# Designing a minibinder for a Bartonella phage related protein

The target is a phage related protein from Bartonella, or possibly one domain of it.

Target sequence: MIAEAERITSLVHDALQKLEKKATEEEIQTTYLVLSNGLKSPMGSDEKATALAYLYALEGISSWVLQTATKNALKGKAEGLNATFMPSTADFYRYCEKLESDIRFRANRLLKNLEKPEKGTNQKAPMPSERIEKPHRSLEEVLKGIEG

Starting binder sequence: MDVEDMTLKDLKEALKYKLKVLKKVSDPSVLEEIAKSILRLIAEYFEAKIDSMSQEEFLEFIDIVRDSLNEMYDILKEKKKKQ

Predicted starting complex, target first:
Amino acid sequence: MIAEAERITSLVHDALQKLEKKATEEEIQTTYLVLSNGLKSPMGSDEKATALAYLYALEGISSWVLQTATKNALKGKAEGLNATFMPSTADFYRYCEKLESDIRFRANRLLKNLEKPEKGTNQKAPMPSERIEKPHRSLEEVLKGIEG
Amino acid sequence: MDVEDMTLKDLKEALKYKLKVLKKVSDPSVLEEIAKSILRLIAEYFEAKIDSMSQEEFLEFIDIVRDSLNEMYDILKEKKKKQ
Repeated sequence: MIAEAERITSLVHDALQKLEKKATEEEIQTTYLVLSNGLKSPMGSDEKATALAYLYALEGISSWVLQTATKNALKGKAEGLNATFMPSTADFYRYCEKLESDIRFRANRLLKNLEKPEKGTNQKAPMPSERIEKPHRSLEEVLKGIEG
Repeated sequence: MDVEDMTLKDLKEALKYKLKVLKKVSDPSVLEEIAKSILRLIAEYFEAKIDSMSQEEFLEFIDIVRDSLNEMYDILKEKKKKQ
């Protein structure tokens, strides 16, 4: 029981390490090429200058976040981005930050759930779950109660 | 079915089935075995898929696991109250 929960916890941490692998310049250039060919571009844009702007603006973004943001933008699934037009570098960067934040928030919530189980109430709303006040019982304590 | 061949839909359905079984059992040692089986399936699926998961798949996995864990905890609490 404890060993299984620890295995899941370790795997969540391993998954979060994917956010530490930064996108290469080649990956950022690929994102630019895919977006510029899959979405409409502003009239008169300089292709080389715009590609350089993407390299500058997206420096430090994880490879994992970059790949996801690119796919979502192409599919029109990127909330807050235009589904028809290529996003500005600022808008695309902010979307990438949102994706990373969401991953970290949800993963950390699961880690806490594995250590200190929450009640089985309305827990599909992430924002309220940011509250720290929850049952202070670990998975171990819950399971000890059924050994009788 | 091997966990390597499972989709997230398959995982969700397998966890639902195990939770159904957990609800029907009263023997504490069997309850513990089923609870371990639930956690083991989650861990095995995650280990098999972690290197290939997209962010969308990861977030969906997290949601499925959270929902399943919360239901498991609720069932186990109900069984404890009846002791």

All structures and binding outcomes described here are computed predictions rather than measurements.

## The ends of helix 3 and the face of helix 2

Q: In the starting binder, our first parent sequence, L76 of helix 3 rests against the target's V142 and I146. What does the replacement L76Y do?

A: The model finds this design about as likely to bind, so the parent sequence stays. The binder shifts, and the tyrosine lies against the target's M1 instead, perhaps trading one nonpolar contact for another of similar value.

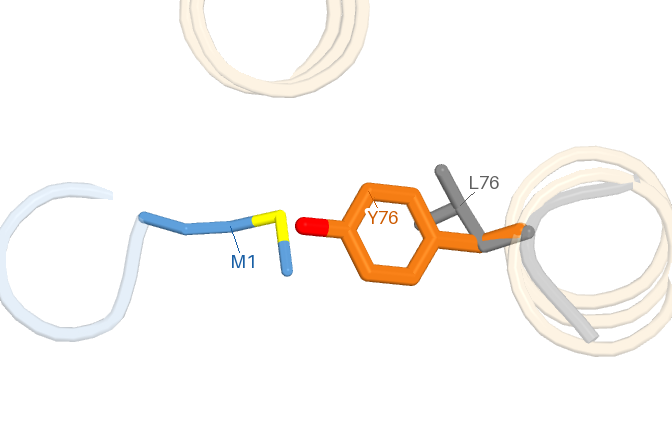
L76Y near target M1, with the old binder laid onto the new pose, the old side chain in gray, the new one in orange and the target residue in blue. Dashes in these pictures mark polar contacts in a single prediction; the discussion ignores those that don't recur across predictions.

Q: At the other end of helix 3, Q55 sits against the target's W64, V65, T68 and I103. How does Q55D fare?

A: It is far less likely to bind, by the model, and is dropped. The pose moves, and the aspartate makes no lasting contact. A short, charged side chain probably cannot repay the cost of shedding water on this largely nonpolar patch.

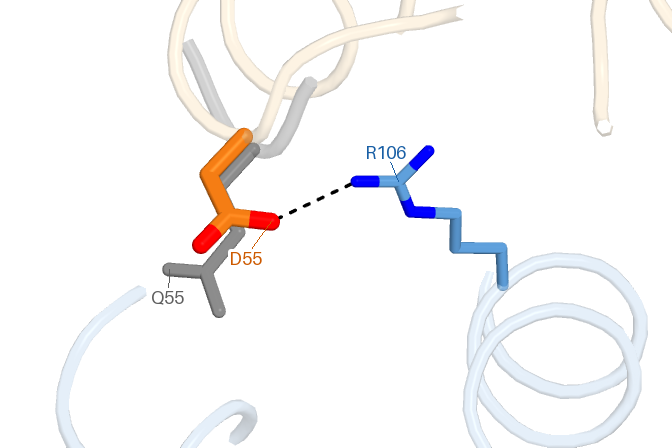
Q55D with target R106, the old binder laid onto the new pose.

Q: In helix 2, E32 lies near the target's like-charged E147, L39 touches target M1, E4 and I8, and E47 forms a salt bridge with target R7 while touching L11. What follows from E32A, L39V and E47K together?

A: Predicted binding becomes far less likely, and none is kept. A32 touches target E147, V39 no longer reaches I8, and K47 puts a positive charge beside R7. The binder's A43 gains target I8, while its F46 loses A15. Charge repulsion and thinner packing are plausible causes, though their shares cannot be separated.

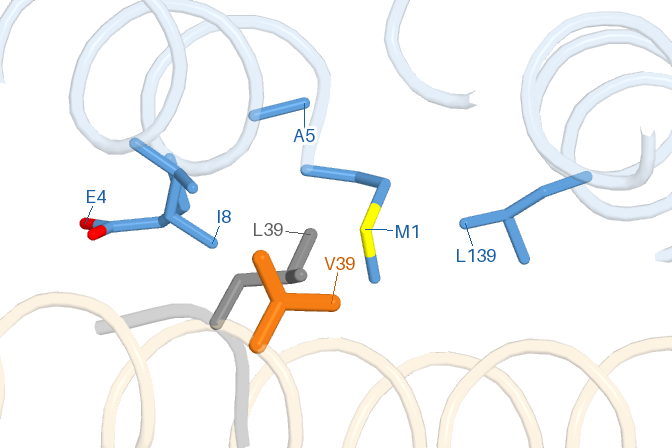
L39V with target M1, E4, A5, I8 and L139.

Q: The binder's last residue, Q83, has no steady partner on the target. Does Q83I matter?

A: The modelled chance of binding hardly moves, and the parent sequence stands. Isoleucine only grazes the target's I146, probably too loosely to bury much surface.

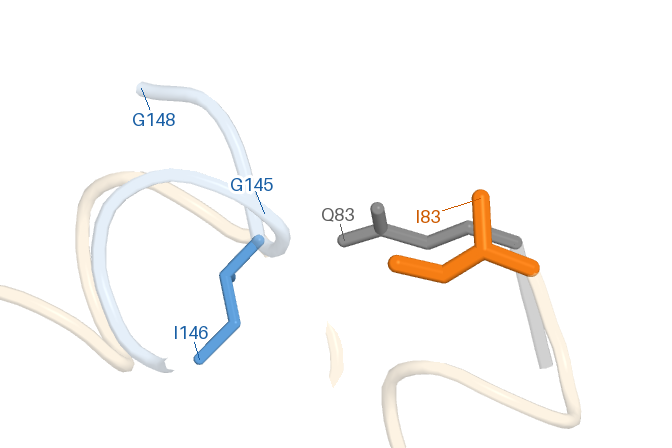
Q83I with target G145, I146 and G148.

## Around the turn between helices 2 and 3

Q: Return to the binder's Q55, which lies on target W64, V65, T68 and I103. What happens with Q55L?

A: By the model, this design is more likely to bind, and it becomes the parent sequence. Leucine keeps those neighbours and adds target L99. The binder's E56 gains a hydrogen bond to target N72, and contact with target A107 passes from the binder's F58 to its I62. This nonpolar patch seems to prefer a hydrocarbon side chain, tolerate a neutral amide and reject aspartate's charge.

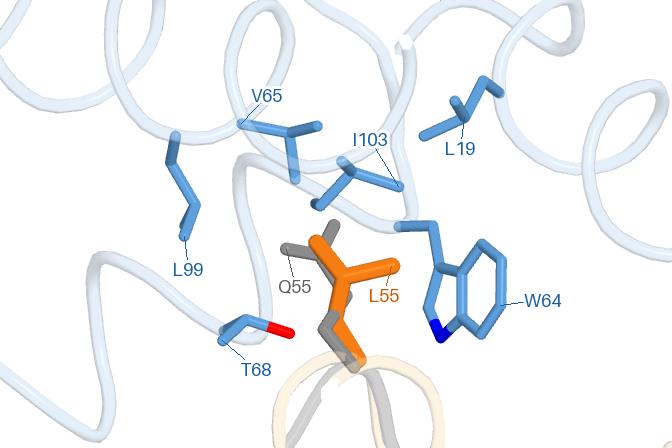
Q55L with target L19, W64, V65, T68, L99 and I103.

Q: M53, in the loop before helix 3, brushes the target's K18 and W64. What comes of M53Q?

A: Binding is predicted to be about equally likely, so methionine stays. In a shifted pose, Q53 makes a backbone hydrogen bond with target K18. The binder's Y73 gains target P117 while its I62 loses A107, and these small changes may cancel.

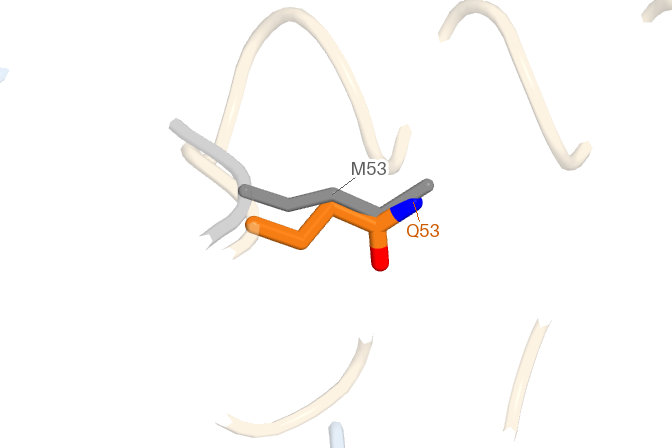
M53Q, with no target residue near enough to be drawn.

Q: The binder's A35 grazes target L143. Its I50 touches target L11, D14 and A15 and makes a backbone hydrogen bond with K18, while its D63 forms a salt bridge with target R106. How do A35V, I50M and D63R do together?

A: The model rates the design less likely to bind, and it is set aside. V35 still only grazes L143, M50 keeps the packing but loses the hydrogen bond, and R63 finds no steady partner. Again the binder's Y73 gains P117 and its I62 loses A107. Turning an acid into a base opposite R106 is a reasonable suspect, but the other replacements may contribute.

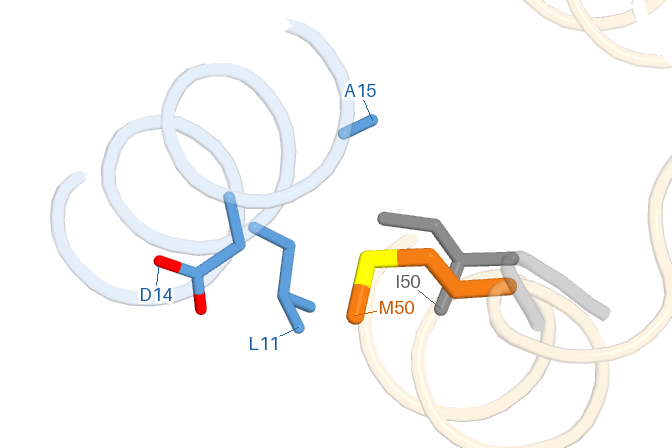
I50M with target L11, D14 and A15.

Q: D51, at the end of helix 2, just reaches the target's K18. What does D51E change?

A: The likelihood of binding stays about level in the model, and aspartate is retained. Glutamate carries the same charge on a longer arm, yet it too only skims K18.

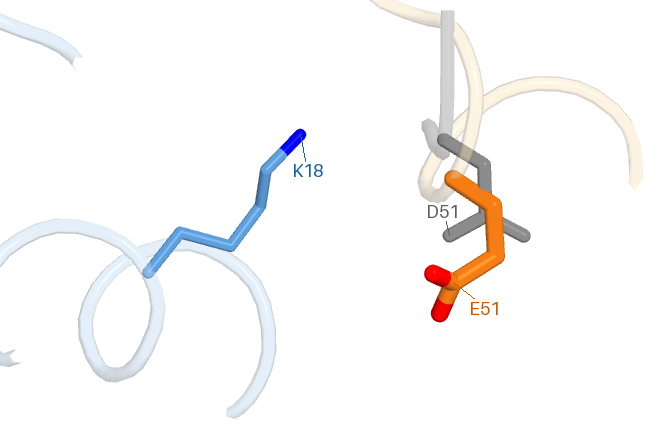
D51E with target K18.

## Across helices 2 and 3

Q: In helix 2, L31 has no regular target contact, and F46 leans on target L11, V12 and A15. In helix 3, R66 sits near the target's positive R109. What is the effect of L31Q, F46L and R66Q?

A: Together they make binding more likely, by the model, and all three join Q55L in the parent sequence. The pose adjusts, and Q66 settles against target L110 and N113. L46 keeps L11 and V12 but not A15, Q31 stays out of contact, and the binder's I50 loses L11. Relief of repulsion from R109 is an appealing explanation, and leucine may fit more easily than the ring, but no replacement is tested alone.

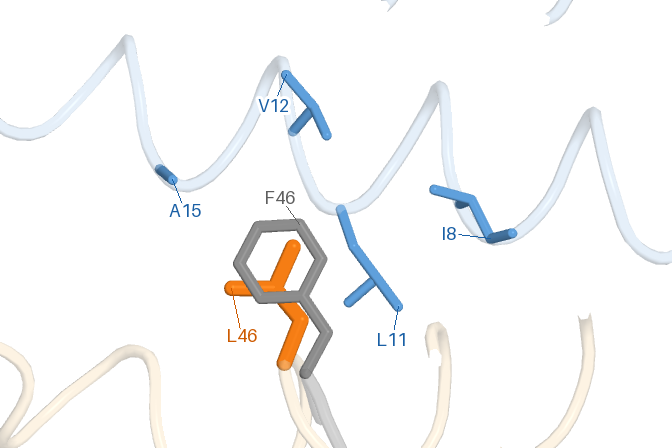
F46L with target I8, L11, V12 and A15.

Q: The binder's E47 still pairs its charge with target R7 and touches L11. What about E47Q?

A: The model sees little difference in the chance of binding, and E47 remains. Glutamine hydrogen-bonds to R7 and keeps the contact with L11. A neutral polar partner thus seems sufficient here, whereas the earlier lysine brought like charges together.

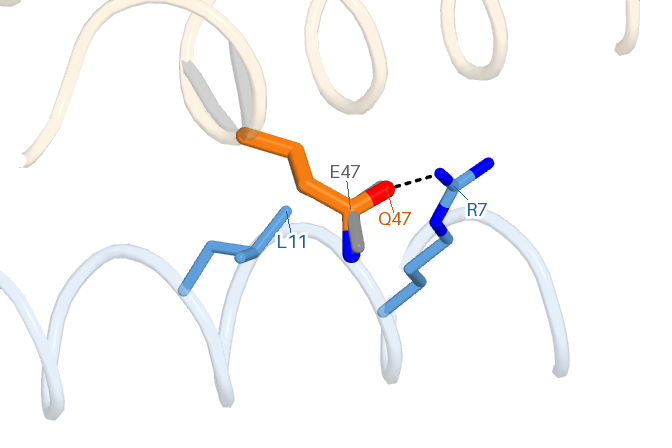
E47Q with target R7 and L11, the old binder laid onto the new pose.

Q: The binder's I42 touches target I8, its D63 pairs with target R106, and its K77 has no stable contact. Where do I42V, D63T and K77T lead?

A: This design is about as likely to bind in the model and is not carried forward. V42 still meets I8, T63 scarcely reaches R106, and T77 lies against target R137 and hydrogen-bonds to it. The binder's L39, L76 and K80 gain target L139, I146 and G145, respectively. These additions may offset the lost salt bridge, or that bridge may matter little.

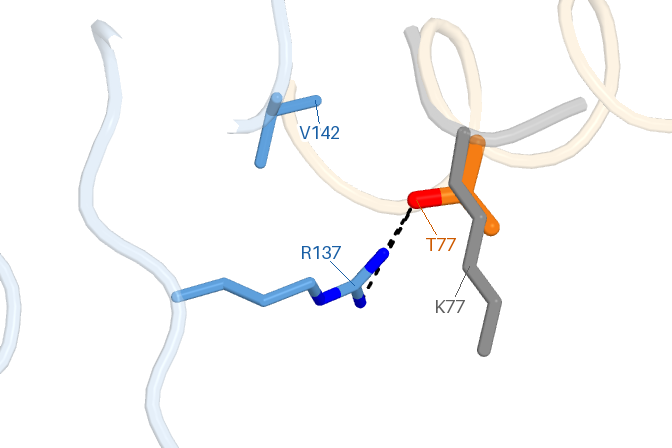
K77T with target R137 and V142, the old binder laid onto the new pose.

Q: E44 in helix 2 makes only glancing contact with the target's R7. How does E44D compare?

A: It comes out about even in predicted likelihood of binding, leaving the parent sequence unchanged. Aspartate does form a salt bridge with R7, but that arginine already has the binder's E47 as a partner and may gain little from another.

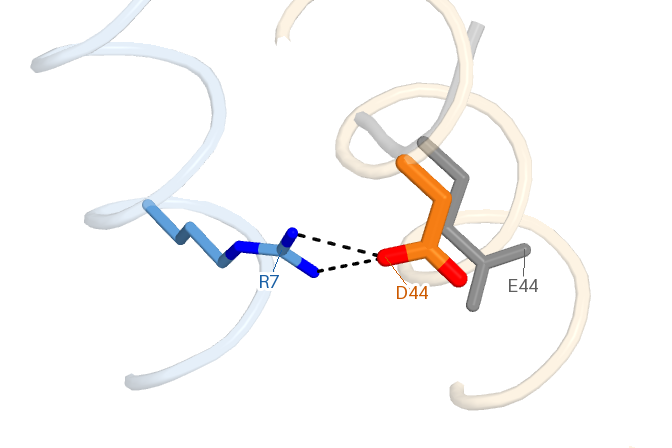
E44D with target R7.

Q: The binder's A35 touches target M1, its L55 covers target W64, V65, T68 and I103, and its F58 meets target A15, W64 and I103. What do A35L, L55K and F58L produce?

A: The result is far less likely to bind, by the model, and is discarded. The binder cannot be placed with confidence, so its new contacts are unknown. Lysine on the nonpolar patch is a likely cause, echoing Q55D, although losing the ring at 58 or adding bulk at 35 could also matter.

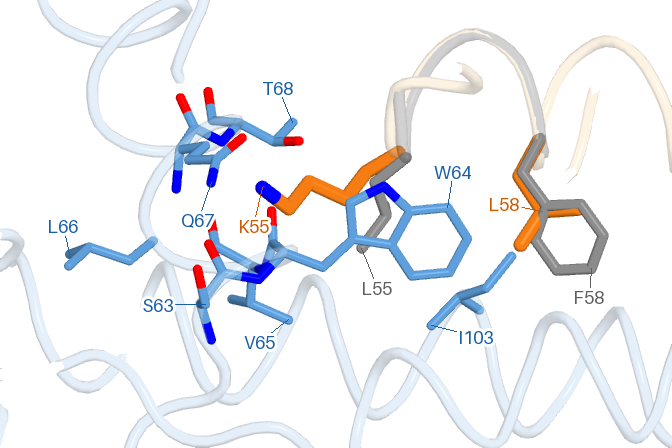
L55K and F58L laid onto the earlier design's pose, with target S63, W64, V65, L66, Q67, T68 and I103.

## Along the target's N-terminal helix

Q: The binder's K36 lies against target M1 and E4, its L69 touches target L114, and its D74 has no steady partner. What happens with K36E, L69A and D74P?

A: Binding is about as likely as before, according to the model, and the parent sequence is kept. In a shifted pose, E36 sits near the negative E4 and A69 hardly reaches L114. The binder's Y73 loses its hydrogen bond to the backbone of target N113, while its E32 and R40 gain packing against M1 and E4, respectively. Proline also tends to disrupt helices, and the contacts do not explain why all this is tolerated.

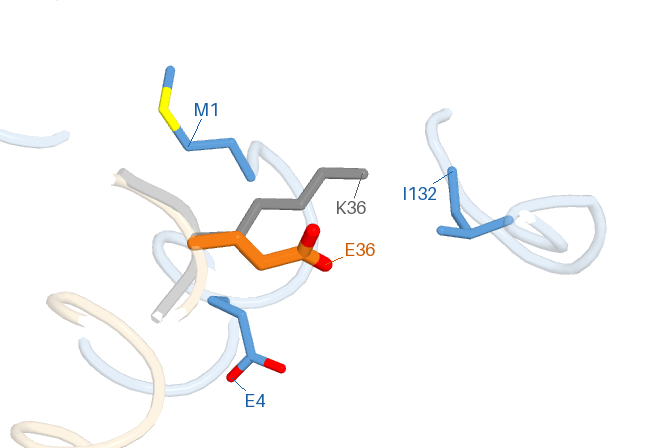
K36E with target M1, E4 and I132, the old binder laid onto the new pose.

Q: E32 in helix 2 only brushes the target's M1 in the parent sequence. What does E32Y bring?

A: The computed chance of binding is much the same, so E32 stays. Tyrosine lies on target L143, I146 and E147. The binder's L39 gains target I2 and L139 and its L76 gains I146, but its A35, K36 and L39 all lose M1. Contact seems to be relocated with little net benefit.

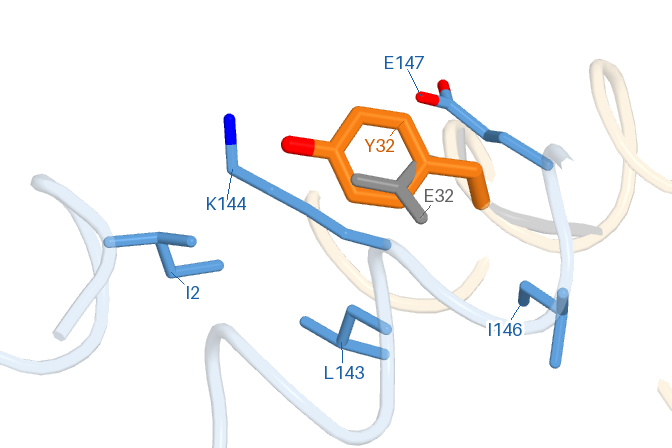
E32Y with target I2, L143, K144, I146 and E147, the old binder laid onto the new pose.

Q: Late in helix 2, I50 touches target D14 and A15 and makes a backbone hydrogen bond with K18. How does I50L fare?

A: The model finds it about equally likely to bind, and isoleucine is retained. Although the pose moves, leucine preserves the same contacts, suggesting that branching matters little here.

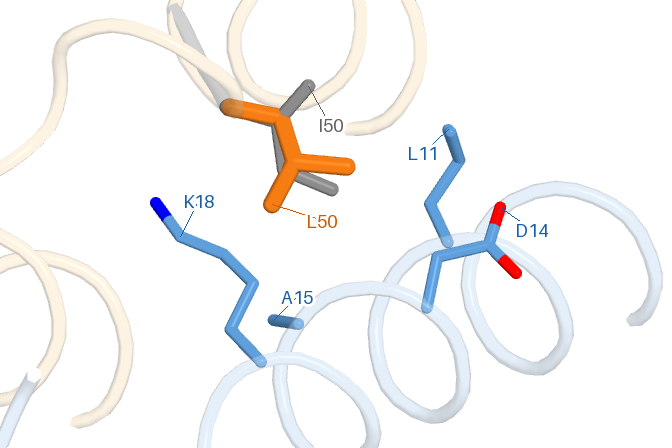
I50L with target L11, D14, A15 and K18, the old binder laid onto the new pose.

Q: A43 in helix 2 sits against the target's R7. What follows from A43S?

A: Predicted binding is neither clearly more nor less likely, and alanine stays. Serine meets R7 too, probably because it is small enough to occupy the same space.

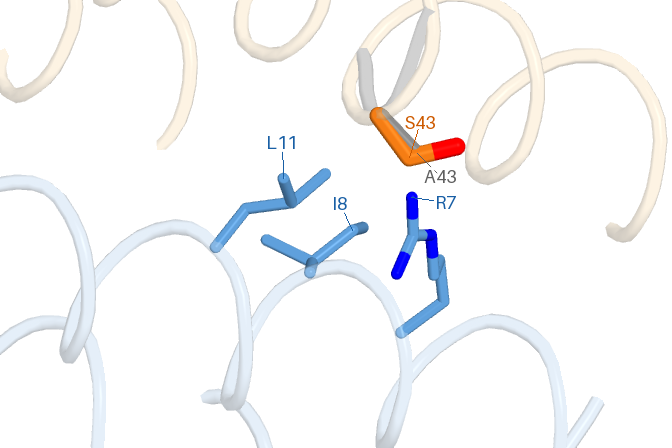
A43S with target R7, I8 and L11.

Q: The binder's I50 contacts target D14, A15 and K18, and its D51 grazes K18. Its Y73 touches target P117 and hydrogen-bonds to the backbone of N113. What do I50L, D51S and Y73W do together?

A: By the model, the likelihood of binding is roughly unchanged, and none is adopted. L50 and S51 keep their predecessors' contacts. W73 trades P117 for target M1, retains the backbone bond and adds a hydrogen bond to N113. The binder's L69 gains N113, while its E56 loses the bond to target N72, so gains and losses may balance.

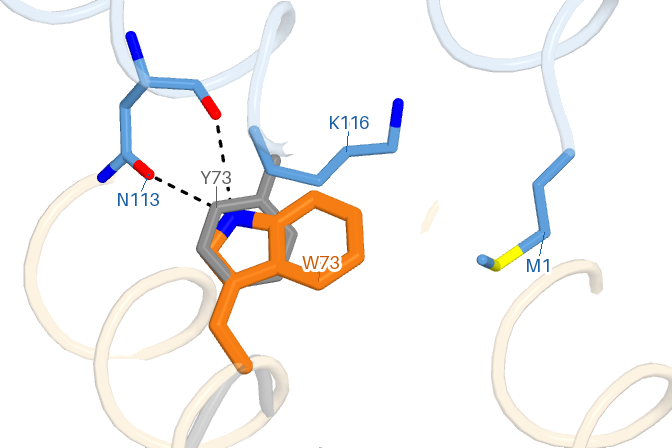
Y73W with target M1, N113 and K116, the old binder laid onto the new pose.

## The whole interface

The best design overall carries L31Q, F46L, Q55L and R66Q. The model rates it more likely to bind than the starting binder and is confident in its interface.

Final binder sequence: MDVEDMTLKDLKEALKYKLKVLKKVSDPSVQEEIAKSILRLIAEYLEAKIDSMSLEEFLEFIDIVQDSLNEMYDILKEKKKKQ

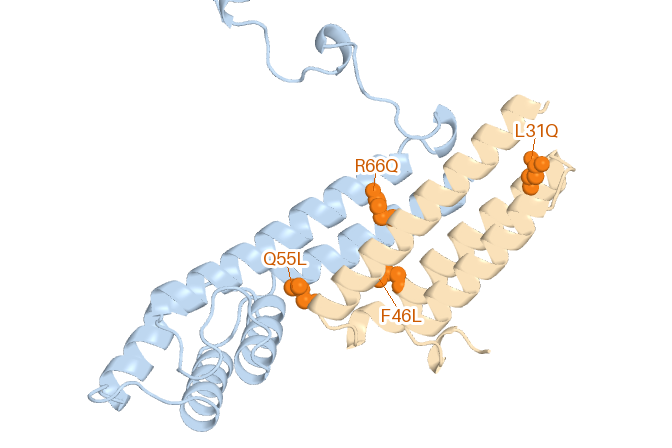
The final complex, with the target in pale blue, the binder in pale orange and the side chains that differ from the start as orange spheres.

The predictions favor a binder that presents a nonpolar face across helices 2 and 3. The clearest preference is for leucine at binder position 55, against the target's W64, V65, T68 and I103. The binder's F58, L59, I62 and V65 extend that surface toward target L110. On helix 2, nonpolar side chains at 39, 42, 46 and 50 follow the target from M1 to A15, with some latitude in shape at 42 and 50.

Around this core, the predictions favor polar groups compatible with the target's arginines: glutamate or glutamine at binder position 47 beside R7, aspartate or perhaps threonine at 63 beside R106, and neutral glutamine at 66 near R109. The support for Q66 is shared with the binder's L46 and Q31, which arrive alongside it.

The main thing they disfavor is a charge at binder position 55. Positive residues at 47 and 63 also look worth avoiding, though that evidence comes from combined replacements. Extra contacts with the target's C-terminal stretch, from R137 onward, bring no clear predicted gain.